A tyrosine on a loop of the target, a DUF5680 domain-containing protein, sat at the center of the binding site. In the starting design, a 77-residue minibinder, two valines and an isoleucine rested against it and a glutamate hydrogen-bonded to it. Around it lay an arginine, several target strands and scattered charged side chains. All structures and effects below came from a structure prediction model rather than measurement, and real binding may differ.

Target sequence: MTSDTLIKADTDVLASFLVEAKRKTYAANGESGEERRADGGRELTYESGQFLYRDRYYGFNPFVGQELVFKKGQCIWAMNYYGEVSPEVVDVKAVYAFLKAALREVDTRNPFRGPYNFTDEKYSYQNVCGGNVERFNGREVIKRGDFEIYKLSYQGGLVKI

Starting binder: QYENEPAQLISGDFEVQAVVERDLKTGKSKIVPIIIRDLKTDKTYFVTSKNKPGKITDKDGKKVDDPELLELLKKLQ

Structure prediction before any mutation:
């Protein structure tokens, strides 16, 4: 087995772990598994095998956050994100409820946010990403009809010493 | 594991925002359409992949069974 084969196998495992972690934190209930930090941040964690996932974020609208994956105590992967709901939206929590539903549909084809598309009778979600788990960037939006009412930009990849 | 690349193309009277999805294990690529805009009507349609690839909805989430849109999806596969 060559070094390239081992690296690719590790990134497949990382992608699967990310999906597992996000489903366990999003689907299980962010409120009950969420820790409030002294600096005002909120934090979700998930651990399986040698991997530890940590999502820490600040603010309600707009909000900023970072997801990290640690292997044996060393950060090996990160994703930064910044999101906001448009100021004319009255019911921001309804938009976030829809966003959470979209994010539950994450899979290993695009393991960073939600699927390319997710729609109900009121809102639509789109997520366009370039790259792969090693280095990526993307943007997700939510629309009501033709109006963009939420946007989030994200980027990340492997962290090497 | 997948390598993704945003793409935009025009096919007839339709503008399509897509992702070119490359499976890194097989090296095979496919075009995954996301948003279709009808250039004649300025209407926008969304292509969903949940449980049934190629499903099309309008901006309100209502299913669309337009033969031209379905033929477009077939050509992009």
């Amino acid at each position: 087995m060559t070094s390239d084969t081992l690296i690719k196998a590790d990134t497949d495992v990382l992608a699967s772990f990310l999906v597992e972690a996000k489903r366990k934190t999003y689907a299980a209930n962010g409120e009950s598994g969420e820790e409030r930090r002294a600096d005002g941040g909120r934090e979700l964690t998930y651990e399986s095998g040698q991997f530890l996932y940590r999502d820490r974020y600040y603010g309600f609208n707009p909000f900023v956050g970072q997801e990290l994956v640690f292997k044996k105590g060393q950060c090996i992967w990160a994703m930064n994100y910044y999101g906001e709901v448009s100021p004319e939206v009255v019911d921001v929590k309804a938009v976030y409820a829809f966003l959470k539903a979209a994010l539950r549909e994450v899979d290993t084809r695009n393991p960073f946010r939600g699927p390319y598309n997710f729609t109900d009778e009121k809102y639509s979600y789109q997520n366009v990403c370039g790259g792969n788990v090693e280095r990526f960037n993307g943007r997700e939006v939510i629309k009501r009809g033709d109006f963009e009412i939420y946007k989030l930009s994200y980027q990340g990849g492997l962290v090497k010493i | 594991q997948y390598e993704n690349e945003p793409a935009q193309l025009i096919s007839g009277d339709f503008e399509v925002q897509a992702v070119v999805e490359r499976d890194l294990k097989t090296g095979k690529s496919k075009i995954v359409p996301i948003i279709i805009r009808d250039l004649k009507t300025d209407k926008t349609y969304f292509v969903t992949s949940k449980n049934k690839p190629g499903k099309i909805t309008d901006k309100d989430g209502k299913k669309v069974d337009d033969p031209e849109l379905l033929e477009l999806l077939k050509k992009l596969q």

Each candidate was made from the reference, the best design up to that point, and compared with it. Mutations were always in the binder, and residues numbered above 100 always belong to the target.

The first candidate, Val19 to Phe, gave a predicted loss. Valine, on the second strand, had rested against target Tyr116, and with phenylalanine the binder could not be placed reliably. The ring was probably too large for the space.

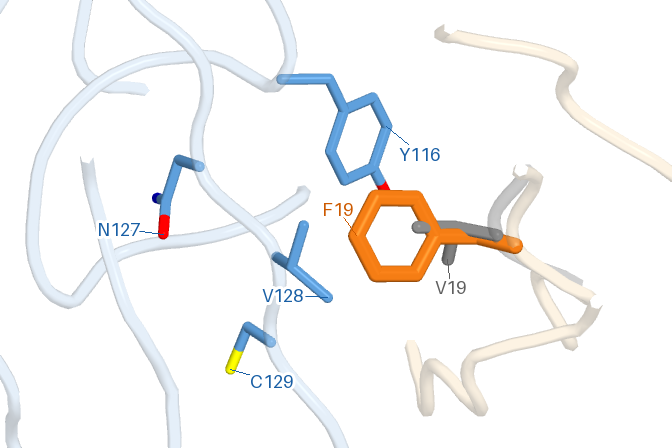
Val19 to Phe, with the old side chain gray, the new one orange, and target Tyr116, Asn127, Val128 and Cys129 blue. Each close-up shows one of several predicted models, with close polar atoms joined by dashes; the text follows the consensus of the predictions, so the two can differ.

Ile35 to Glu was favored by the calculation and became the reference. On the third strand, a simple contact with target Gln126 turned into a hydrogen bond, joined by a salt bridge to Lys143. A carboxylate seemed better suited than a hydrocarbon to this amide and positive charge. Elsewhere, binder Asn4 gained a hydrogen bond to Tyr116, while Ile34 lost its backbone bond to Asn117.

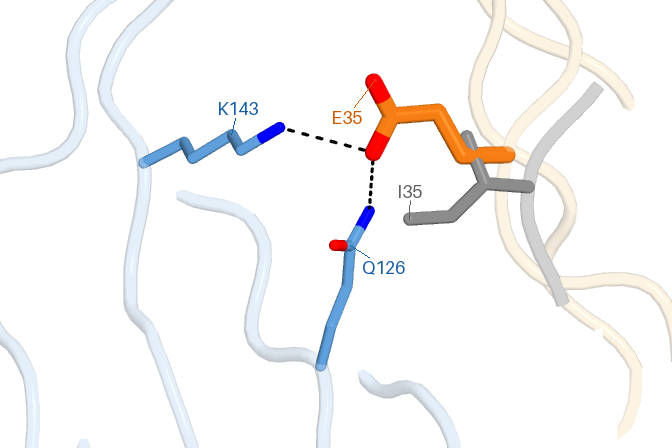
Ile35 to Glu, with target Gln126 and Lys143.

With Ile34 to Lys and Ser49 to His together, predicted affinity fell sharply. Ile34, on the third strand, had lain against target Tyr116 and Gln126, and the loop backbone at Ser49 had hydrogen-bonded to Asn117. No dependable complex emerged. Burying a charge beside the tyrosine was a plausible cause, though neither mutation was tested alone.

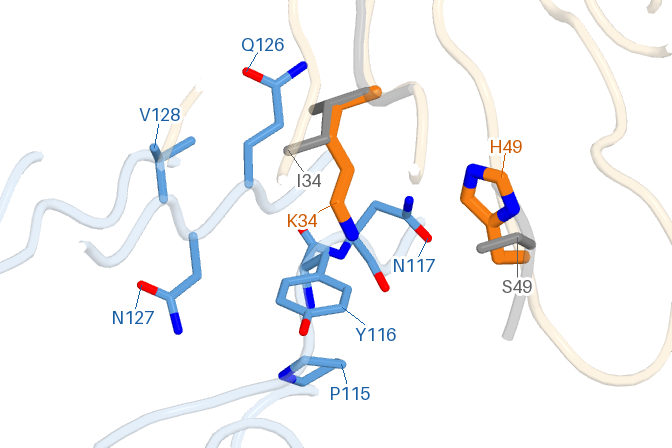
Ile34 to Lys and Ser49 to His, overlaid on the reference pose, with target Tyr116, Asn117 and Gln126.

Glu5 to Phe was strongly disfavored by the calculation, and the binding mode became uncertain. This first-strand glutamate had only grazed target Cys129, so its contacts did not explain the result.

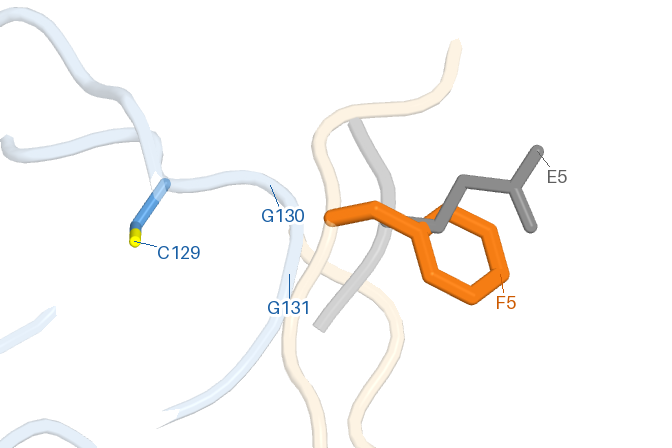
Glu5 to Phe, overlaid on the reference pose, with target Cys129, Gly130 and Gly131.

The candidate carrying Val32 to Ala and Glu35 to Gln was expected to be a weaker binder. On the third strand, alanine still reached target Tyr116, but glutamine lost both the Lys143 salt bridge and the Gln126 hydrogen bond. Binder Asn4 also let go of Tyr116. The missing charge, the smaller side chain at 32, or both could have been responsible.

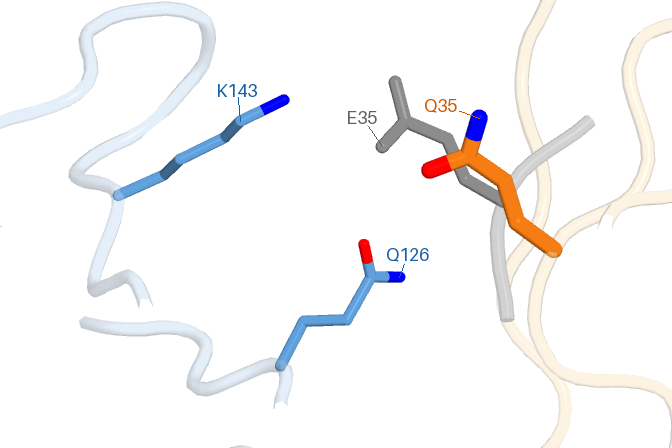
Glu35 to Gln, with target Gln126 and Lys143.

Glu21 to Leu produced a large predicted gain and was carried forward. The second-strand glutamate had touched target Arg109 and hydrogen-bonded to Tyr116. Leucine kept only the arginine contact, while binder Asn4 settled against Cys129 and Gly130. Arginine has a stretch of hydrocarbon behind its charge, and leucine may have met it without the cost of stripping water from a carboxylate.

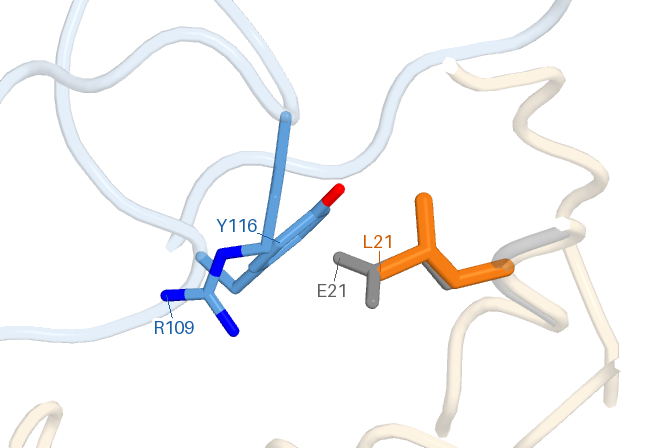
Glu21 to Leu, with target Arg109 and Tyr116.

Gln17 to Ser, paired with Asp60 to Gln, was expected to hurt badly. Serine gave up the second strand's faint contacts from position 17 to target Gln126 and Val128, and loop position 60 stayed at the fringe, near Glu121. Binder Gln1 also lost contacts with target Thr11 and Asp12. The small changes at the mutated sites did not readily account for so large an effect.

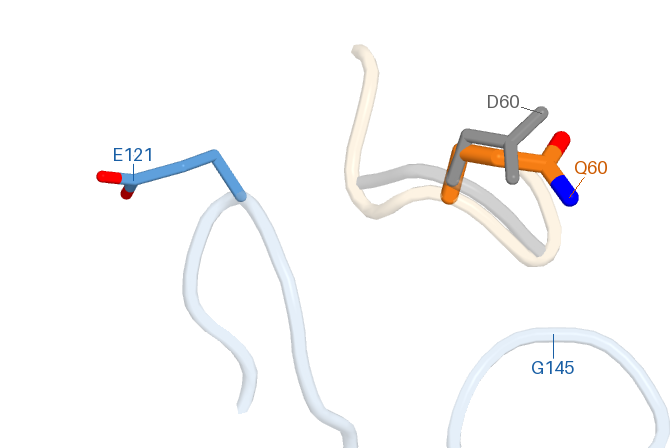
Asp60 to Gln, with target Glu121 and Gly145.

Val19 to Ile brought a large predicted loss. Valine by now touched both Tyr116 and Val128 of the target, and one extra carbon left the model unsure where the binder belonged. Together with the phenylalanine result, this suggested a space that valine already filled.

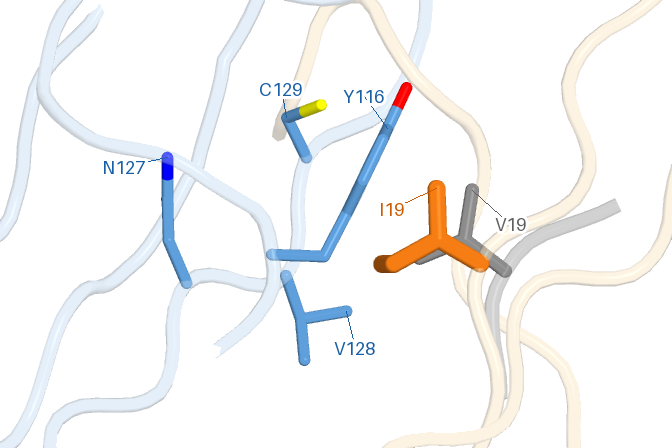
Val19 to Ile, overlaid on the reference pose, with target Tyr116 and Val128.

Glu3 to Leu with Lys30 to Met was heavily disfavored by the calculation, which found no convincing complex. Glu3, on the first strand, had lain against target Gly131 and hydrogen-bonded to Asn132, a bond leucine's side chain cannot make. Lys30, on the third strand, had sat near the similarly charged Arg109. Any relief of that repulsion was apparently outweighed.

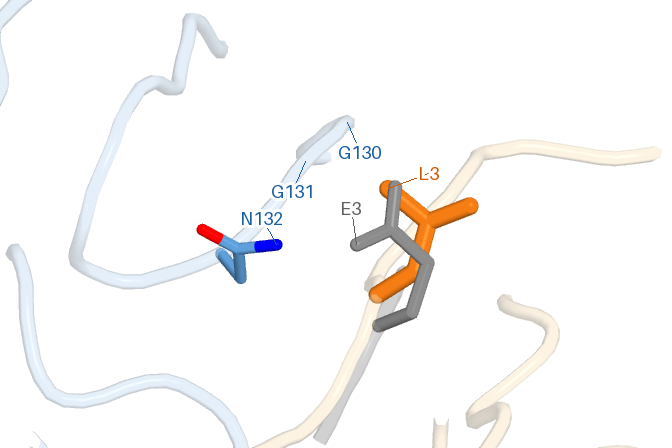
Glu3 to Leu, overlaid on the reference pose, with target Gly130, Gly131 and Asn132.

When Gln17 to Leu was combined with Phe46 to Asn, predicted affinity rose greatly, and both entered the reference. Leucine made a hydrophobic contact with target Val128, which glutamine had only brushed. On the fourth strand, phenylalanine had leaned on Ser124 and Lys143, whereas asparagine hydrogen-bonded to Asn117 and Gln126 and touched Thr119. Binder Ser49 gained a bond to the Tyr116 backbone, and Val47 lost its backbone bond to Asn117. Each new side chain seemed to match the polarity of its surroundings, but their contributions could not be separated.

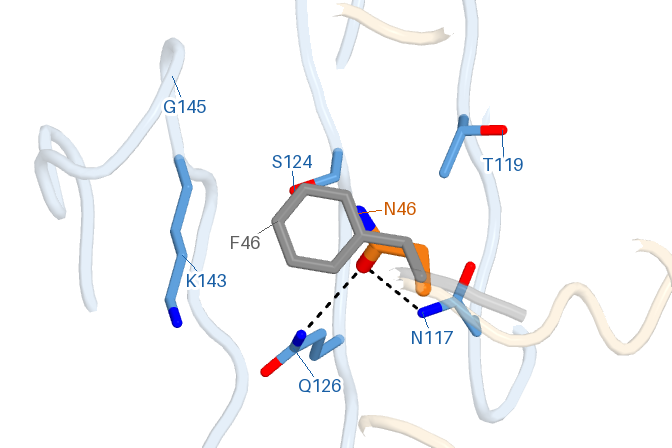
Phe46 to Asn, with target Asn117, Thr119, Ser124, Gln126 and Lys143.

Glu35 to Met was expected to hurt. Methionine still lay against target Gln126, but without the hydrogen bond to it or the salt bridge to Lys143. Contacts also shifted at binder Ser49 and Lys50. As in the comparisons with isoleucine and glutamine, the negative charge appeared to matter.

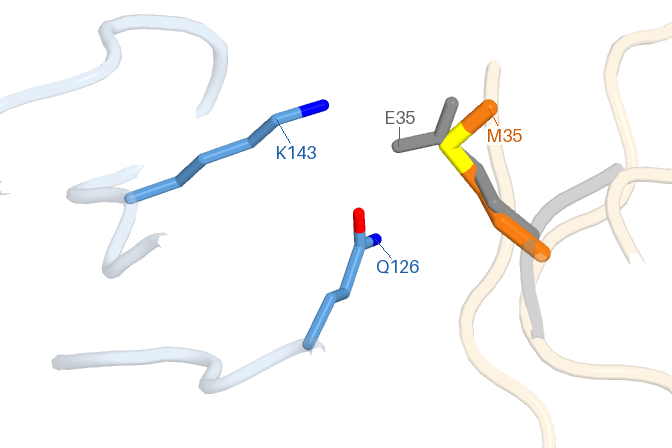
Glu35 to Met, with target Gln126 and Lys143.

Leu21 to Asp and Gly61 to Lys made a candidate expected to be a much weaker binder. Aspartate replaced leucine's nonpolar contact with a salt bridge to target Arg109 and also touched Tyr116. In the loop, where glycine had scarcely reached the target, lysine hydrogen-bonded to Ser124 and the backbones of Asp120 and Tyr123. Binder Asn4, meanwhile, traded its bond to the Arg109 backbone for one to Asn110 and left Gly130. The added polar contacts may not have repaid the displaced water and altered packing.

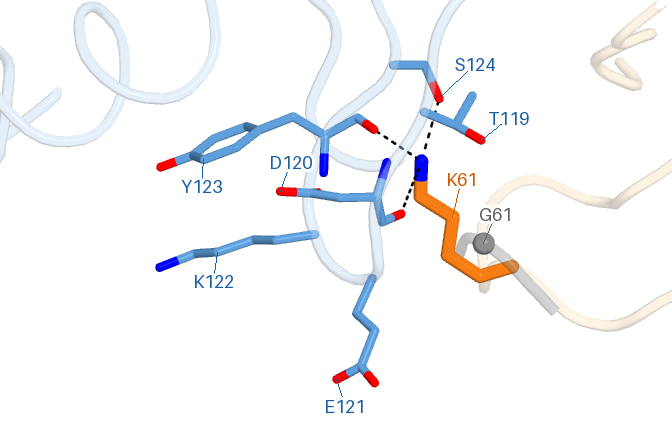
Gly61 to Lys, with target Asp120, Glu121, Lys122, Tyr123 and Ser124.

Lys25 to Arg left predicted affinity about the same, and the reference kept lysine. The loop's salt bridge to target Asp12 dwindled to a marginal contact, suggesting that it had contributed little.

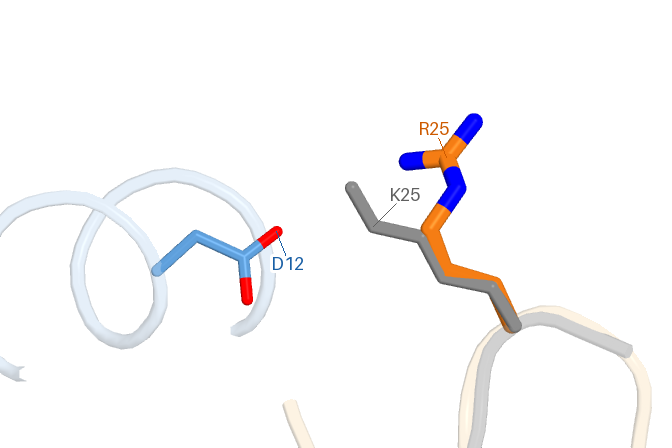
Lys25 to Arg, with target Asp12.

For Val47 to Asn plus Lys59 to Asn, the result was a predicted loss. Position 47, on the fourth strand, only skimmed target Asn117 either way. Loop residue Asn59 kept the contact with Gly145 and added hydrogen bonds to its backbone and to Asp146. However, binder Asn46 parted from Thr119 and Ser49 from Tyr116, so gains at the rim may have been outweighed by losses near the center.

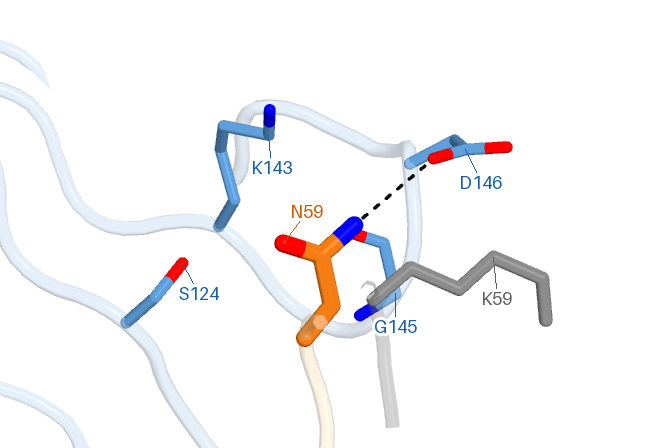
Lys59 to Asn, with target Gly145 and Asp146.

After Leu21 to Ile and Lys30 to Tyr, predicted affinity dropped steeply and the binder's placement was unresolved. Both original residues had faced target Arg109. Branching closer to the backbone at 21 or a bulky ring at 30 might have crowded that spot.

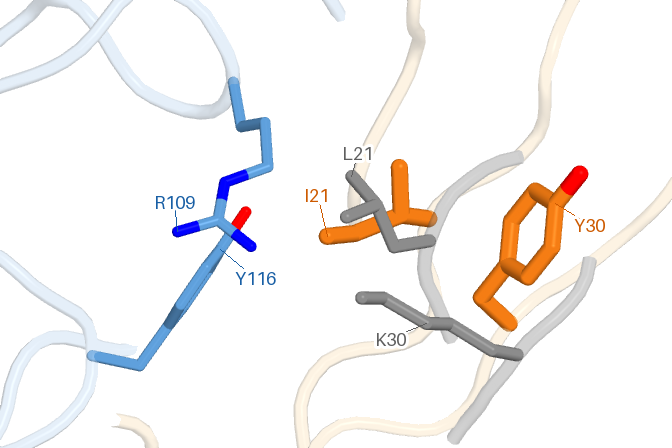
Leu21 to Ile and Lys30 to Tyr, overlaid on the reference pose, with target Arg109 and Tyr116.

Glu3 to Gln was essentially neutral in the calculation and was not adopted. Glutamine preserved the contact with target Gly131 and the hydrogen bond to Asn132, so the charge seemed dispensable.

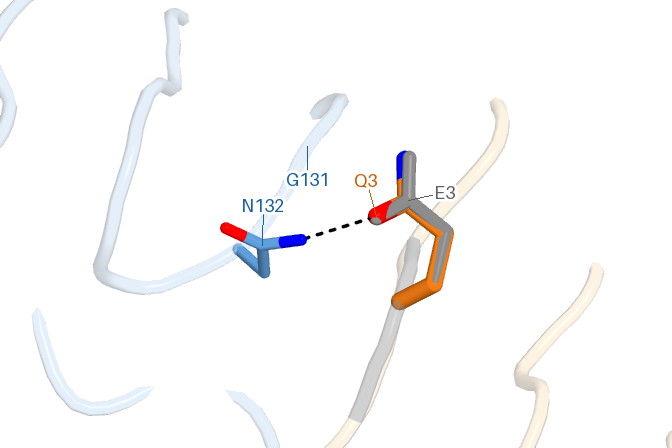
Glu3 to Gln, with target Gly131 and Asn132.

Glu5 to Met was expected to hurt severely and yielded no trustworthy arrangement of the chains. Glutamate's slight contact with target Cys129 again offered no explanation, although both replacements tried here were hydrophobic.

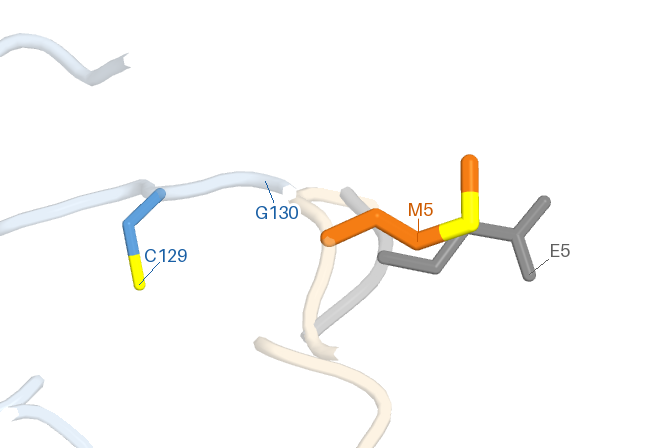
Glu5 to Met, overlaid on the reference pose, with target Cys129 and Gly130.

Glu3 to Gly led to a large predicted loss and an ill-defined complex. Glycine removed the side chain that had met target Gly131 and Asn132, and its flexibility may also have loosened the first strand.

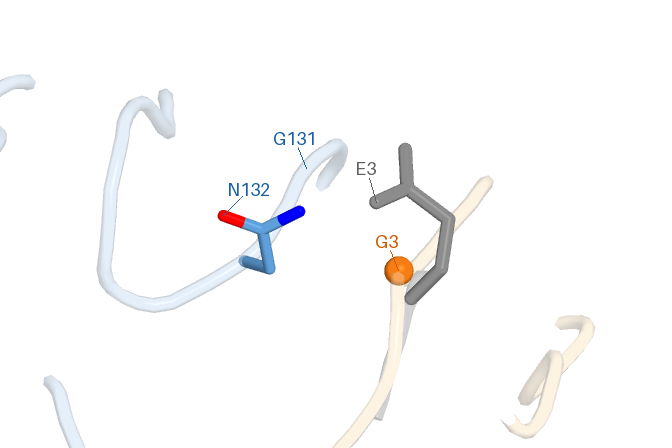
Glu3 to Gly, overlaid on the reference pose, with target Gly131 and Asn132.

The best design overall carried Gln17 to Leu, Glu21 to Leu, Ile35 to Glu and Phe46 to Asn. It was expected to be a far stronger binder than the start, and its interface was predicted with confidence.

Final binder: QYENEPAQLISGDFEVLAVVLRDLKTGKSKIVPIEIRDLKTDKTYNVTSKNKPGKITDKDGKKVDDPELLELLKKLQ

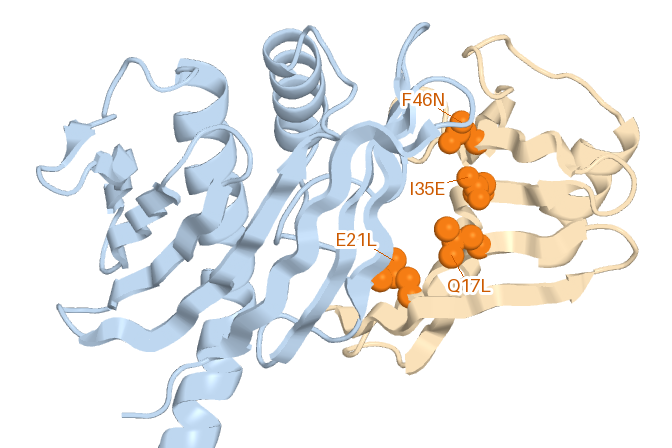
The whole final complex, with the target pale blue, the binder pale orange, and side chains that differ from the start as orange spheres.

For this target, the predictions favored a closely fitted hydrophobic center: binder Val19, Val32 and Ile34 around target Tyr116, Leu21 against Arg109, and Leu17 against Val128. Beside it they favored matched polar groups, with Glu35 reaching Lys143 and Gln126, and a small amide at 46 bonding to Asn117 and Gln126, though Leu17 and Asn46 were only introduced together. On the first strand, Asn4 hydrogen-bonded to Tyr116 and the target backbone, and position 3 seemed to need a side chain able to bond to Asn132, charged or not.

The predictions argued against enlarging Val19, removing the charge at 35, placing glycine at 3 or making position 5 hydrophobic. Paired mutations also cautioned against lysine at 34 and aspartate or isoleucine at 21. Extra hydrogen bonds from the outer loops brought no net predicted gain in candidates that lost contacts nearer the center.